# Antibody variants against a Chloroflexota galactosyldiacylglycerol synthase

The target, galactosyldiacylglycerol synthase (possibly a single domain): MEYKIYNNESGELLGAINDTEMASLTSLLEEESAEDRDYYITADTVDYLEANGADAALVALLRKAVGGADGVEIRWSRAG

The starting antibody Fv: VH: EVTLKESGPALVKPTQTLTLTCTFSGFPDPRRMGHLGWIRQPPGKALEWLANIGHHGVTIYNPSLKNRLTISKDTSKNQVVLTMTNMDPVDTATYYCARFRPWSGNVWGQGTMVTVSS VL: DIQMTQSPSSLSASVGDRVTITCLASEDIDDMLAWYQQKPGKAPKLLIYAADKLDSGVPSRFSGSGSGTDYTLTISSLQPEDFATYYCQQLMDLRFTFGGGTKVEIK

Folding the sequences together gives this model.
């Protein structure tokens, strides 16, 4: 299963993640976000994910998405 | 409670530039504010999206009107501003400010009627 | 850009009827679709977001369904206050285009 990750402000496709990476997002961030398909991601959010076992590909994708900004809202959609 | 209120002139002459302001309040988390934007509706016609601006200032425009539109945000005043150049009588419409997020509910202002005539 | 084709453009119905309105997107919009009700002289009122999620305070007779490119708004038992124009809107590409509207009139 593939999930597309978009920048929710620009509409830019940021990349795709697999079921394991998606499970990291939903399980680790569920208490920090009330929304089903979007998350607000900061550098601290990415550090938290990394510290709690999110894989390097997911961490790299999200860190690039935040860049130098104070944060970014992302959304996900199911491919196919 | 999130509120949006449009302000601007009710009457504009052909060729003039229209400036509309949307004043917003009541967002619990400004980082999840979504896109604020403008939609118009000519009398008896369908809704037409014009432009929107995101939390970090990313702008998106209707391609058919992009040469006439500028949208900007003044965070210190809680305002989003639309300018539309070279107004023509066909631009007579009600102009709405709205907040859009793909996965959440949307909010609309009550609209402001703009008439373009000599 | 994503085009939204809404049908029918108008319909006549009686109180108590089941009403179905469809929107067809020119490409997959992944349930990023909203439905609105609009009465004359009023701003559009959100009914459904994310294709099938009912907005707060909207009566349960309204429902949304569909996926991919094909989406449907259903009113299970039409009430007098439901005579209005209905619009779909896609939010996939952040260009927020609308369908052409469906006017629901009393028979």
């Amino acid at each position: 299963m593939e999930y597309k990750i978009y920048n929710n402000e620009s509409g830019e496709l940021l990349g795709a993640i697999n079921d394991t990476e998606m499970a990291s997002l939903t399980s680790l961030l569920e208490e920090e976000s009330a929304e089903d398909r979007d998350y607000y991601i900061t550098a601290d959010t990415v550090d938290y994910l990394e510290a709690n076992g999110a894989d390097a590909a997911l961490v790299a994708l999200l860190r690039k998405a935040v860049g130098g900004a104070d944060g970014v809202e992302i959304r996900w959609s199911r491919a196919g | 409670e999130v509120t949006l209120k449009e302000s601007g002139p009710a009457l504009v002459k052909p060729t003039q530039t229209l400036t509309l302001t949307c004043t917003f309040s009541g967002f619990p988390d400004p980082r999840r504010m979504g896109h604020l934007g403008w939609i118009r509706q000519p009398p008896g016609k369908a809704l037409e999206w014009l432009a929107n601006i995101g939390h970090h200032g990313v702008t998106i425009y209707n391609p058919s009107l992009k040469n006439r539109l500028t949208i900007s945000k003044d965070t210190s005043k809680n305002q989003v501003v639309l300018t539309m150049t070279n107004m023509d009588p066909v631009d007579t419409a009600t102009y709405y400010c709205a907040r859009f997020r793909p996965w959440s509910g949307n909010v609309w202002g009550q609209g402001t009627m703009v008439t373009v005539s000599s | 850009d994503i085009q939204m084709t809404q049908s029918p453009s108008s319909l006549s119905a009686s109180v108590g009827d089941r009403v179905t309105i469809t929107c067809l997107a020119s490409e997959d919009i992944d349930d990023m679709l909203a439905w609105y009700q609009q009465k004359p002289g009023k701003a559009p009122k959100l009914l459904i977001y994310a294709a099938d999620k009912l907005d707060s305070g909207v009566p349960s007779r309204f429902s949304g369904s569909g996926s991919g490119t094909d989406y449907t708004l259903t009113i299970s038992s039409l009430q007098p206050e439901d005579f209005a124009t209905y619009y779909c809107q896609q939010l996939m590409d952040l260009r927020f285009t609308f369908g052409g509207g469906t006017k629901v009139e009393i028979k």

The site comprises a loop around Glu9, an acidic patch formed by Asp38 and Glu73, and a basic region where Arg37 accompanies the C-terminal stretch from Arg75 to Gly80. Antibody residues are labelled heavy or light and numbered sequentially along each chain; unlabelled residues are the target's. All structures and binding outcomes are computed predictions, not measurements. Each mutant is built on and compared with the reference, the best design so far.

## The acidic patch and its surroundings

According to the prediction, heavy Arg32Lys with heavy Arg101Lys makes the antibody no better or worse at holding the target. Heavy Lys101 preserves the salt bridges to Asp38 and Glu73, whereas heavy Lys32 trades the same pair for packing against Tyr40. Retaining both positive charges may be enough here.

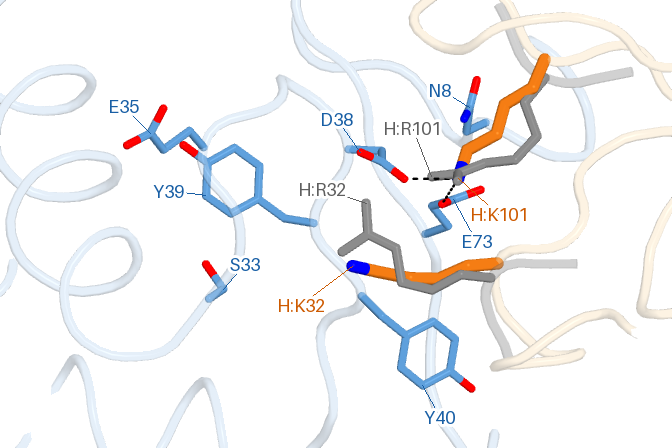
Heavy Arg32Lys and Arg101Lys near Asp38, Tyr40 and Glu73, with old side chains gray, new ones orange and target residues blue. In every panel, a dashed line is a polar contact in that particular model; only those that persist from model to model count as bonds in the text.

For heavy Ile60Arg with light Lys53Ser, predicted binding is essentially unchanged. Where isoleucine only grazes Glu9 and Ser10, arginine hydrogen-bonds to both backbones, although heavy His55 loses its bond to Glu9. Neither residue at light 53 makes a lasting contact. The starting design remains the reference.

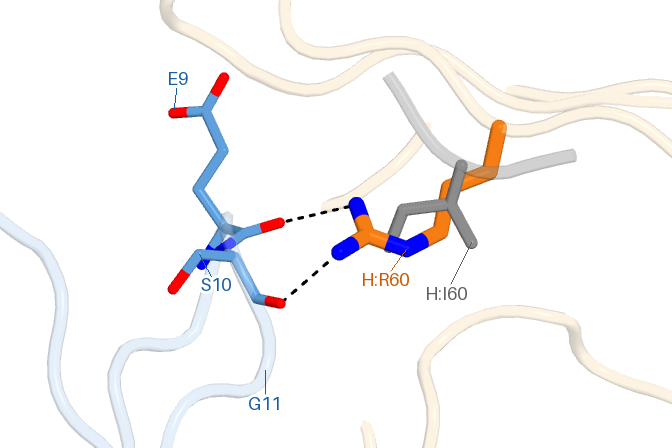
Heavy Ile60Arg beside Glu9, Ser10 and Gly11.

## The C-terminal stretch and the Glu9 loop

As a variant of the reference, light Asp28Tyr is a far stronger predicted binder. The aspartate, in CDR-L1, has no steady partner, but tyrosine lies against Arg78 and Gly80, and nearby light Asp30 gains a salt bridge to Arg78. The ring plausibly gives the target's tail a surface to settle on. This mutant becomes the reference.

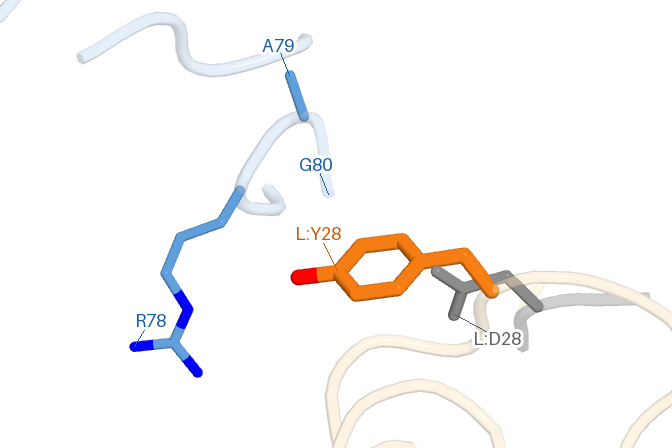
Light Asp28Tyr beside Arg78, Ala79 and Gly80.

Against the reference, heavy His56Ser with light Tyr28Asp is expected to lose heavily on binding. In CDR-H2, serine still bonds to Glu9 but not Asp70, and the backbones of heavy Gly57 and Val58 release Glu9. Light Asp28 touches Ala79 in place of Arg78 and Gly80. Both losses may contribute.

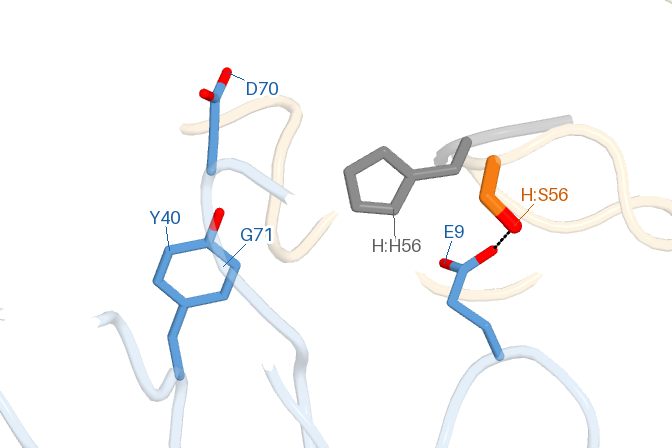
Heavy His56Ser near Glu9 and Asp70.

The mutant combining heavy Trp103Ser and light Met92Phe shows better modelled binding. Both CDR3 positions keep their partners: heavy 103 rests on Arg37, while light 92 meets Tyr6 and bonds to Arg75 through its backbone. Light Met32 gains contact with Arg37, but the contacts do not clearly explain the improvement or single out either swap. Both are carried forward.

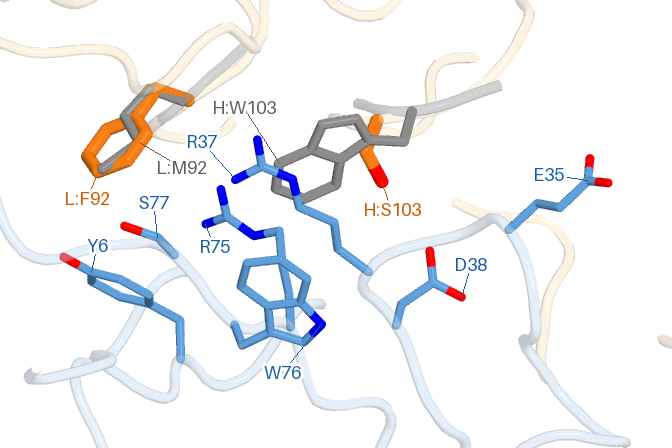
Heavy Trp103Ser and light Met92Phe among Tyr6, Arg37 and Arg75.

Heavy Val58Ile is predicted to leave the hold on the target about the same. Like valine, isoleucine lies against Glu9 and Ser10 and bonds to Glu9 through its backbone, so the extra carbon apparently adds little. The reference keeps valine.

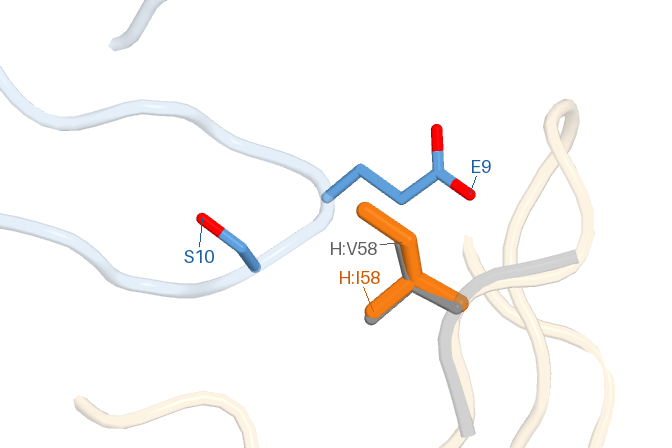
Heavy Val58Ile beside Glu9 and Ser10.

## The charged contacts of CDR-H1 and CDR-L1

For heavy Arg32Lys with light Tyr28Asp, computed binding is greatly weakened. Lysine pairs with Glu32 instead of Asp38 and Glu73, and heavy Arg101 also loses its bridge to Asp38. Light Asp28 lacks tyrosine's hydrogen bond to the Arg78 backbone and scarcely reaches Gly80. Since the first mutant tolerates heavy Lys32, the missing tyrosine is the likelier cause.

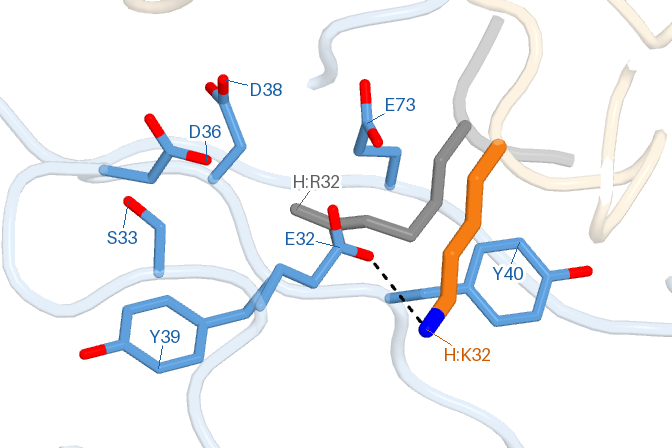
Heavy Arg32Lys near Glu32, Asp38 and Glu73.

The mutant carrying heavy Pro102Thr and light Asp30Glu is a far weaker predicted binder. Threonine retains proline's contact with Arg75 but not Asn8. Glutamate keeps a backbone bond to Arg37 yet loses aspartate's salt bridges to Arg37 and Arg78 and its packing along the tail. Side-chain length may therefore matter as well as charge, although removing the rigid proline could also be responsible.

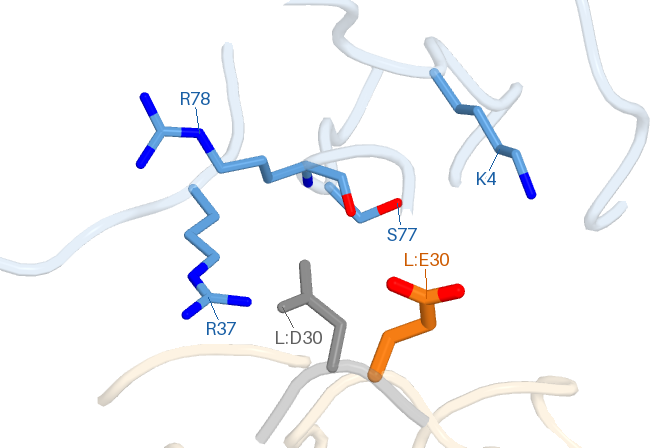
Light Asp30Glu near Arg37, Ser77 and Arg78.

Against the reference, heavy Arg32His with heavy His56Ser is expected to lose on binding. Histidine, usually uncharged, replaces two salt bridges with a hydrogen bond to Glu73 and contact with Tyr40. Serine again lacks the Asp70 bond, and the neighbouring backbone bonds to Glu9 disappear. Either acidic region could account for the decline.

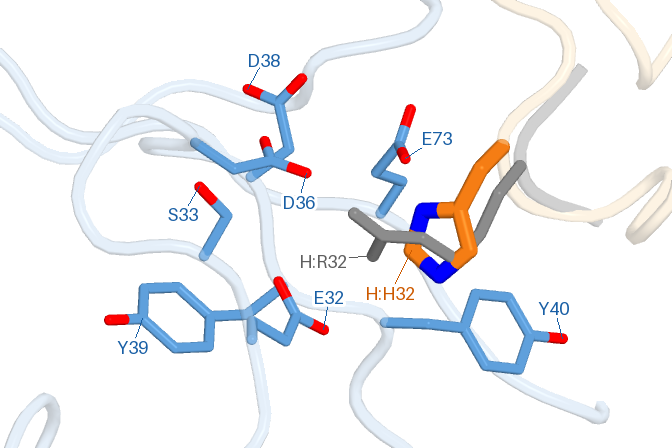
Heavy Arg32His near Asp38, Tyr40 and Glu73.

## Around Arg75 and Ser10

The mutant pairing heavy Val58Ile with light Met32Tyr shows better predicted binding. Isoleucine reproduces valine's contacts. Tyrosine keeps methionine's packing against Arg37 and Arg75 and adds a hydrogen bond to the Trp76 backbone. Because heavy Val58Ile alone is neutral, the gain probably comes from tyrosine, whose flat ring suits arginine neighbours. Both swaps enter the reference.

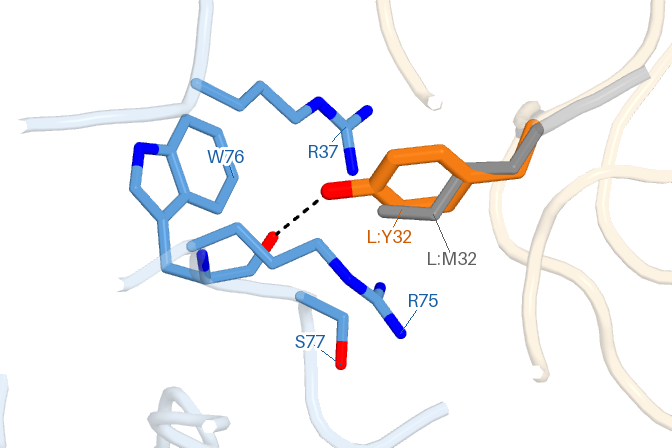
Light Met32Tyr beside Arg37, Arg75 and Trp76.

According to the prediction, light Leu94Arg makes the antibody much worse at holding the target. Leucine, in CDR-L3, only brushes the Glu9 loop and Arg75. Arginine adds hydrogen bonds to the Glu9 and Ser10 backbones, while heavy Arg32 loses its bridge to Asp38. The new bonds do not explain the drop; a bulky positive charge near Arg75 may be costly.

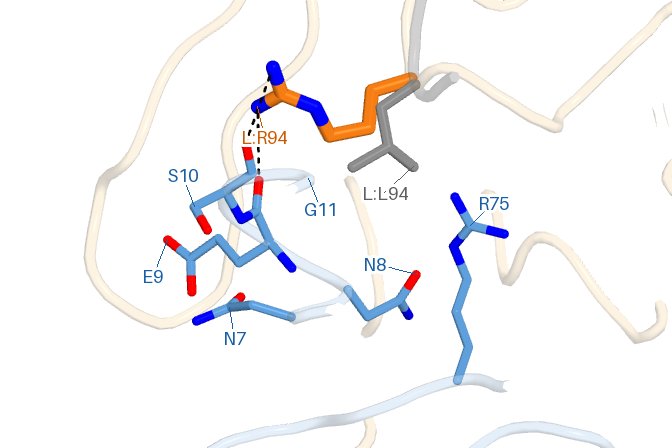
Light Leu94Arg near Glu9, Ser10, Gly11 and Arg75.

## The heavy-chain loops and CDR-L1

For heavy His56Ser with light Tyr28Asp, now on the updated reference, computed binding is weakened. The Asp70 bond disappears again, as do the backbone bonds from heavy Gly57 and Ile58 to Glu9. Light Asp28 gives up the Arg78 bond and most contact with Gly80.

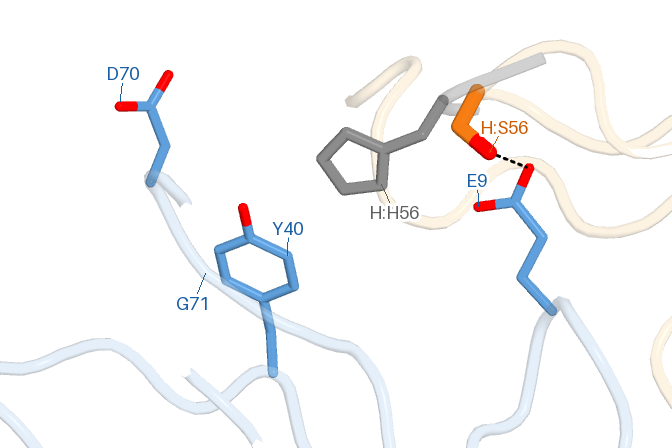
Heavy His56Ser with Glu9, Asp70 and Gly71.

As a variant of the reference, heavy His55Arg with light Tyr28Asp is a weaker predicted binder. Arginine turns histidine's marginal contacts into a salt bridge with Asp70 and a backbone bond to Glu9. That seems insufficient to offset light Asp28 leaving the tail and heavy Arg32 losing its bridge to Asp38.

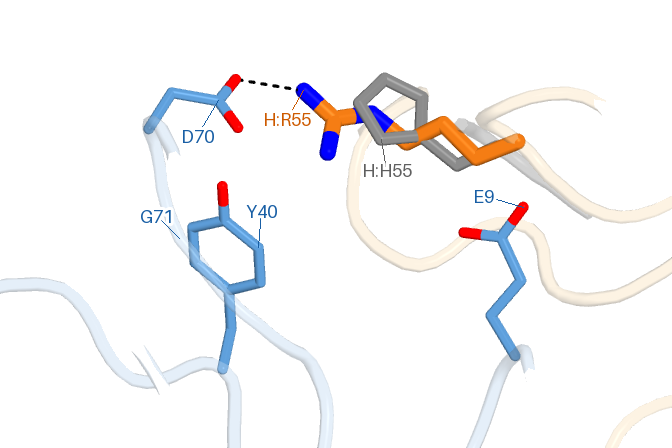
Heavy His55Arg near Glu9 and Asp70.

Heavy Arg101Lys with light Tyr28Asp is expected to lose to the reference on binding. This time lysine hardly reaches arginine's salt-bridge partners, Asp38 and Glu73, while light Asp28 meets Ala79 instead of Arg78 and Gly80. Heavy Lys101 is tolerated in the first mutant, so its share of the loss is uncertain.

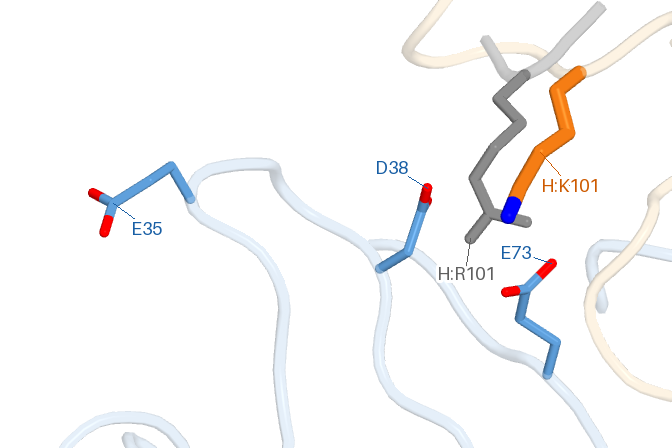
Heavy Arg101Lys near Glu35, Asp38 and Glu73.

The mutant with heavy Arg31Lys and light Tyr32Phe shows roughly unchanged modelled binding. Lysine rests on Tyr40 just as arginine does. Phenylalanine stays against Arg37 and Arg75 without the Trp76 bond, suggesting that the ring matters more than its hydroxyl. Neither swap is kept.

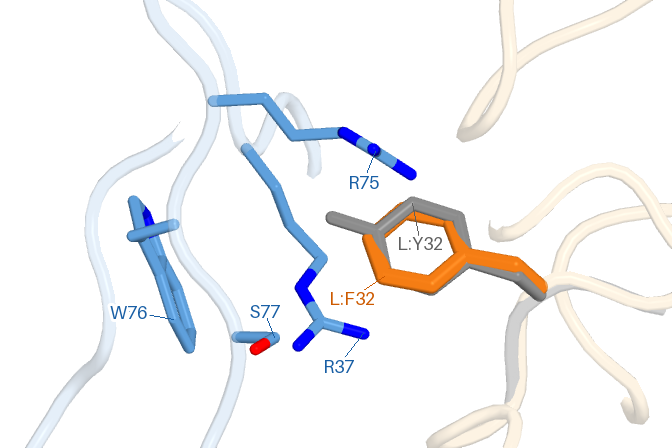
Light Tyr32Phe beside Arg37, Arg75 and Trp76.

Heavy Arg32Lys with light Tyr28Asp is predicted to make this reference much worse at holding the target. Lysine loses both salt bridges and the Tyr40 contact, and aspartate has no stable contact with the tail. New Asp38 contacts from heavy Arg101 and Ser103 apparently fail to compensate.

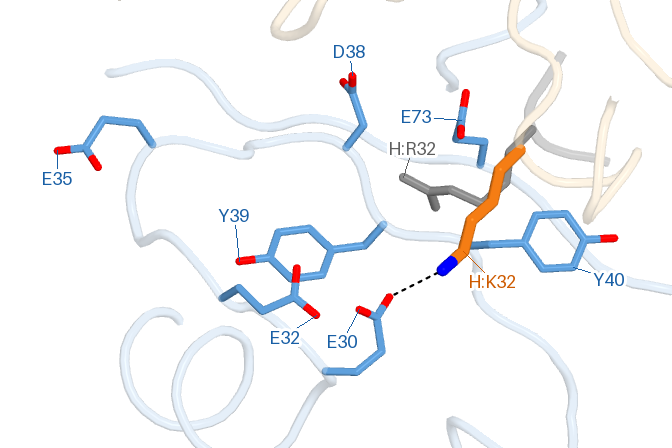
Heavy Arg32Lys with Asp38, Tyr40 and Glu73.

## The whole interface

The best design carries heavy Val58Ile and Trp103Ser with light Asp28Tyr, Met32Tyr and Met92Phe. It is predicted to bind far better than the start, and its interface is modelled with confidence.

Its sequence: VH: EVTLKESGPALVKPTQTLTLTCTFSGFPDPRRMGHLGWIRQPPGKALEWLANIGHHGITIYNPSLKNRLTISKDTSKNQVVLTMTNMDPVDTATYYCARFRPSSGNVWGQGTMVTVSS VL: DIQMTQSPSSLSASVGDRVTITCLASEYIDDYLAWYQQKPGKAPKLLIYAADKLDSGVPSRFSGSGSGTDYTLTISSLQPEDFATYYCQQLFDLRFTFGGGTKVEIK

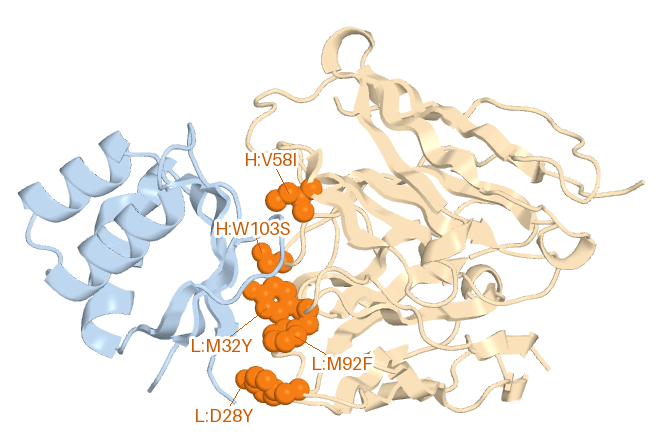
The final complex, with the target pale blue, the antibody pale orange and side chains that differ from the start as orange spheres.

The predictions favor aromatic side chains against the target's basic region: most clearly tyrosine at light 28, then tyrosine or phenylalanine at light 32. Light Phe92 and heavy Ser103 are favored as a pair. On the evidence of paired swaps, they also favor light Asp30 bridging Arg37 and Arg78, heavy Pro102 against Asn8 and Arg75, and positive charges at heavy 32 and 101 facing Asp38 and Glu73. Heavy His56 appears to suit Glu9 and Asp70, with either valine or isoleucine at heavy 58.

They disfavor aspartate at light 28 and arginine at light 94. Light Glu30 and heavy His32, Ser56 and Thr102 also warrant caution, since each appears only in mutants predicted to bind more weakly, though none is tested alone.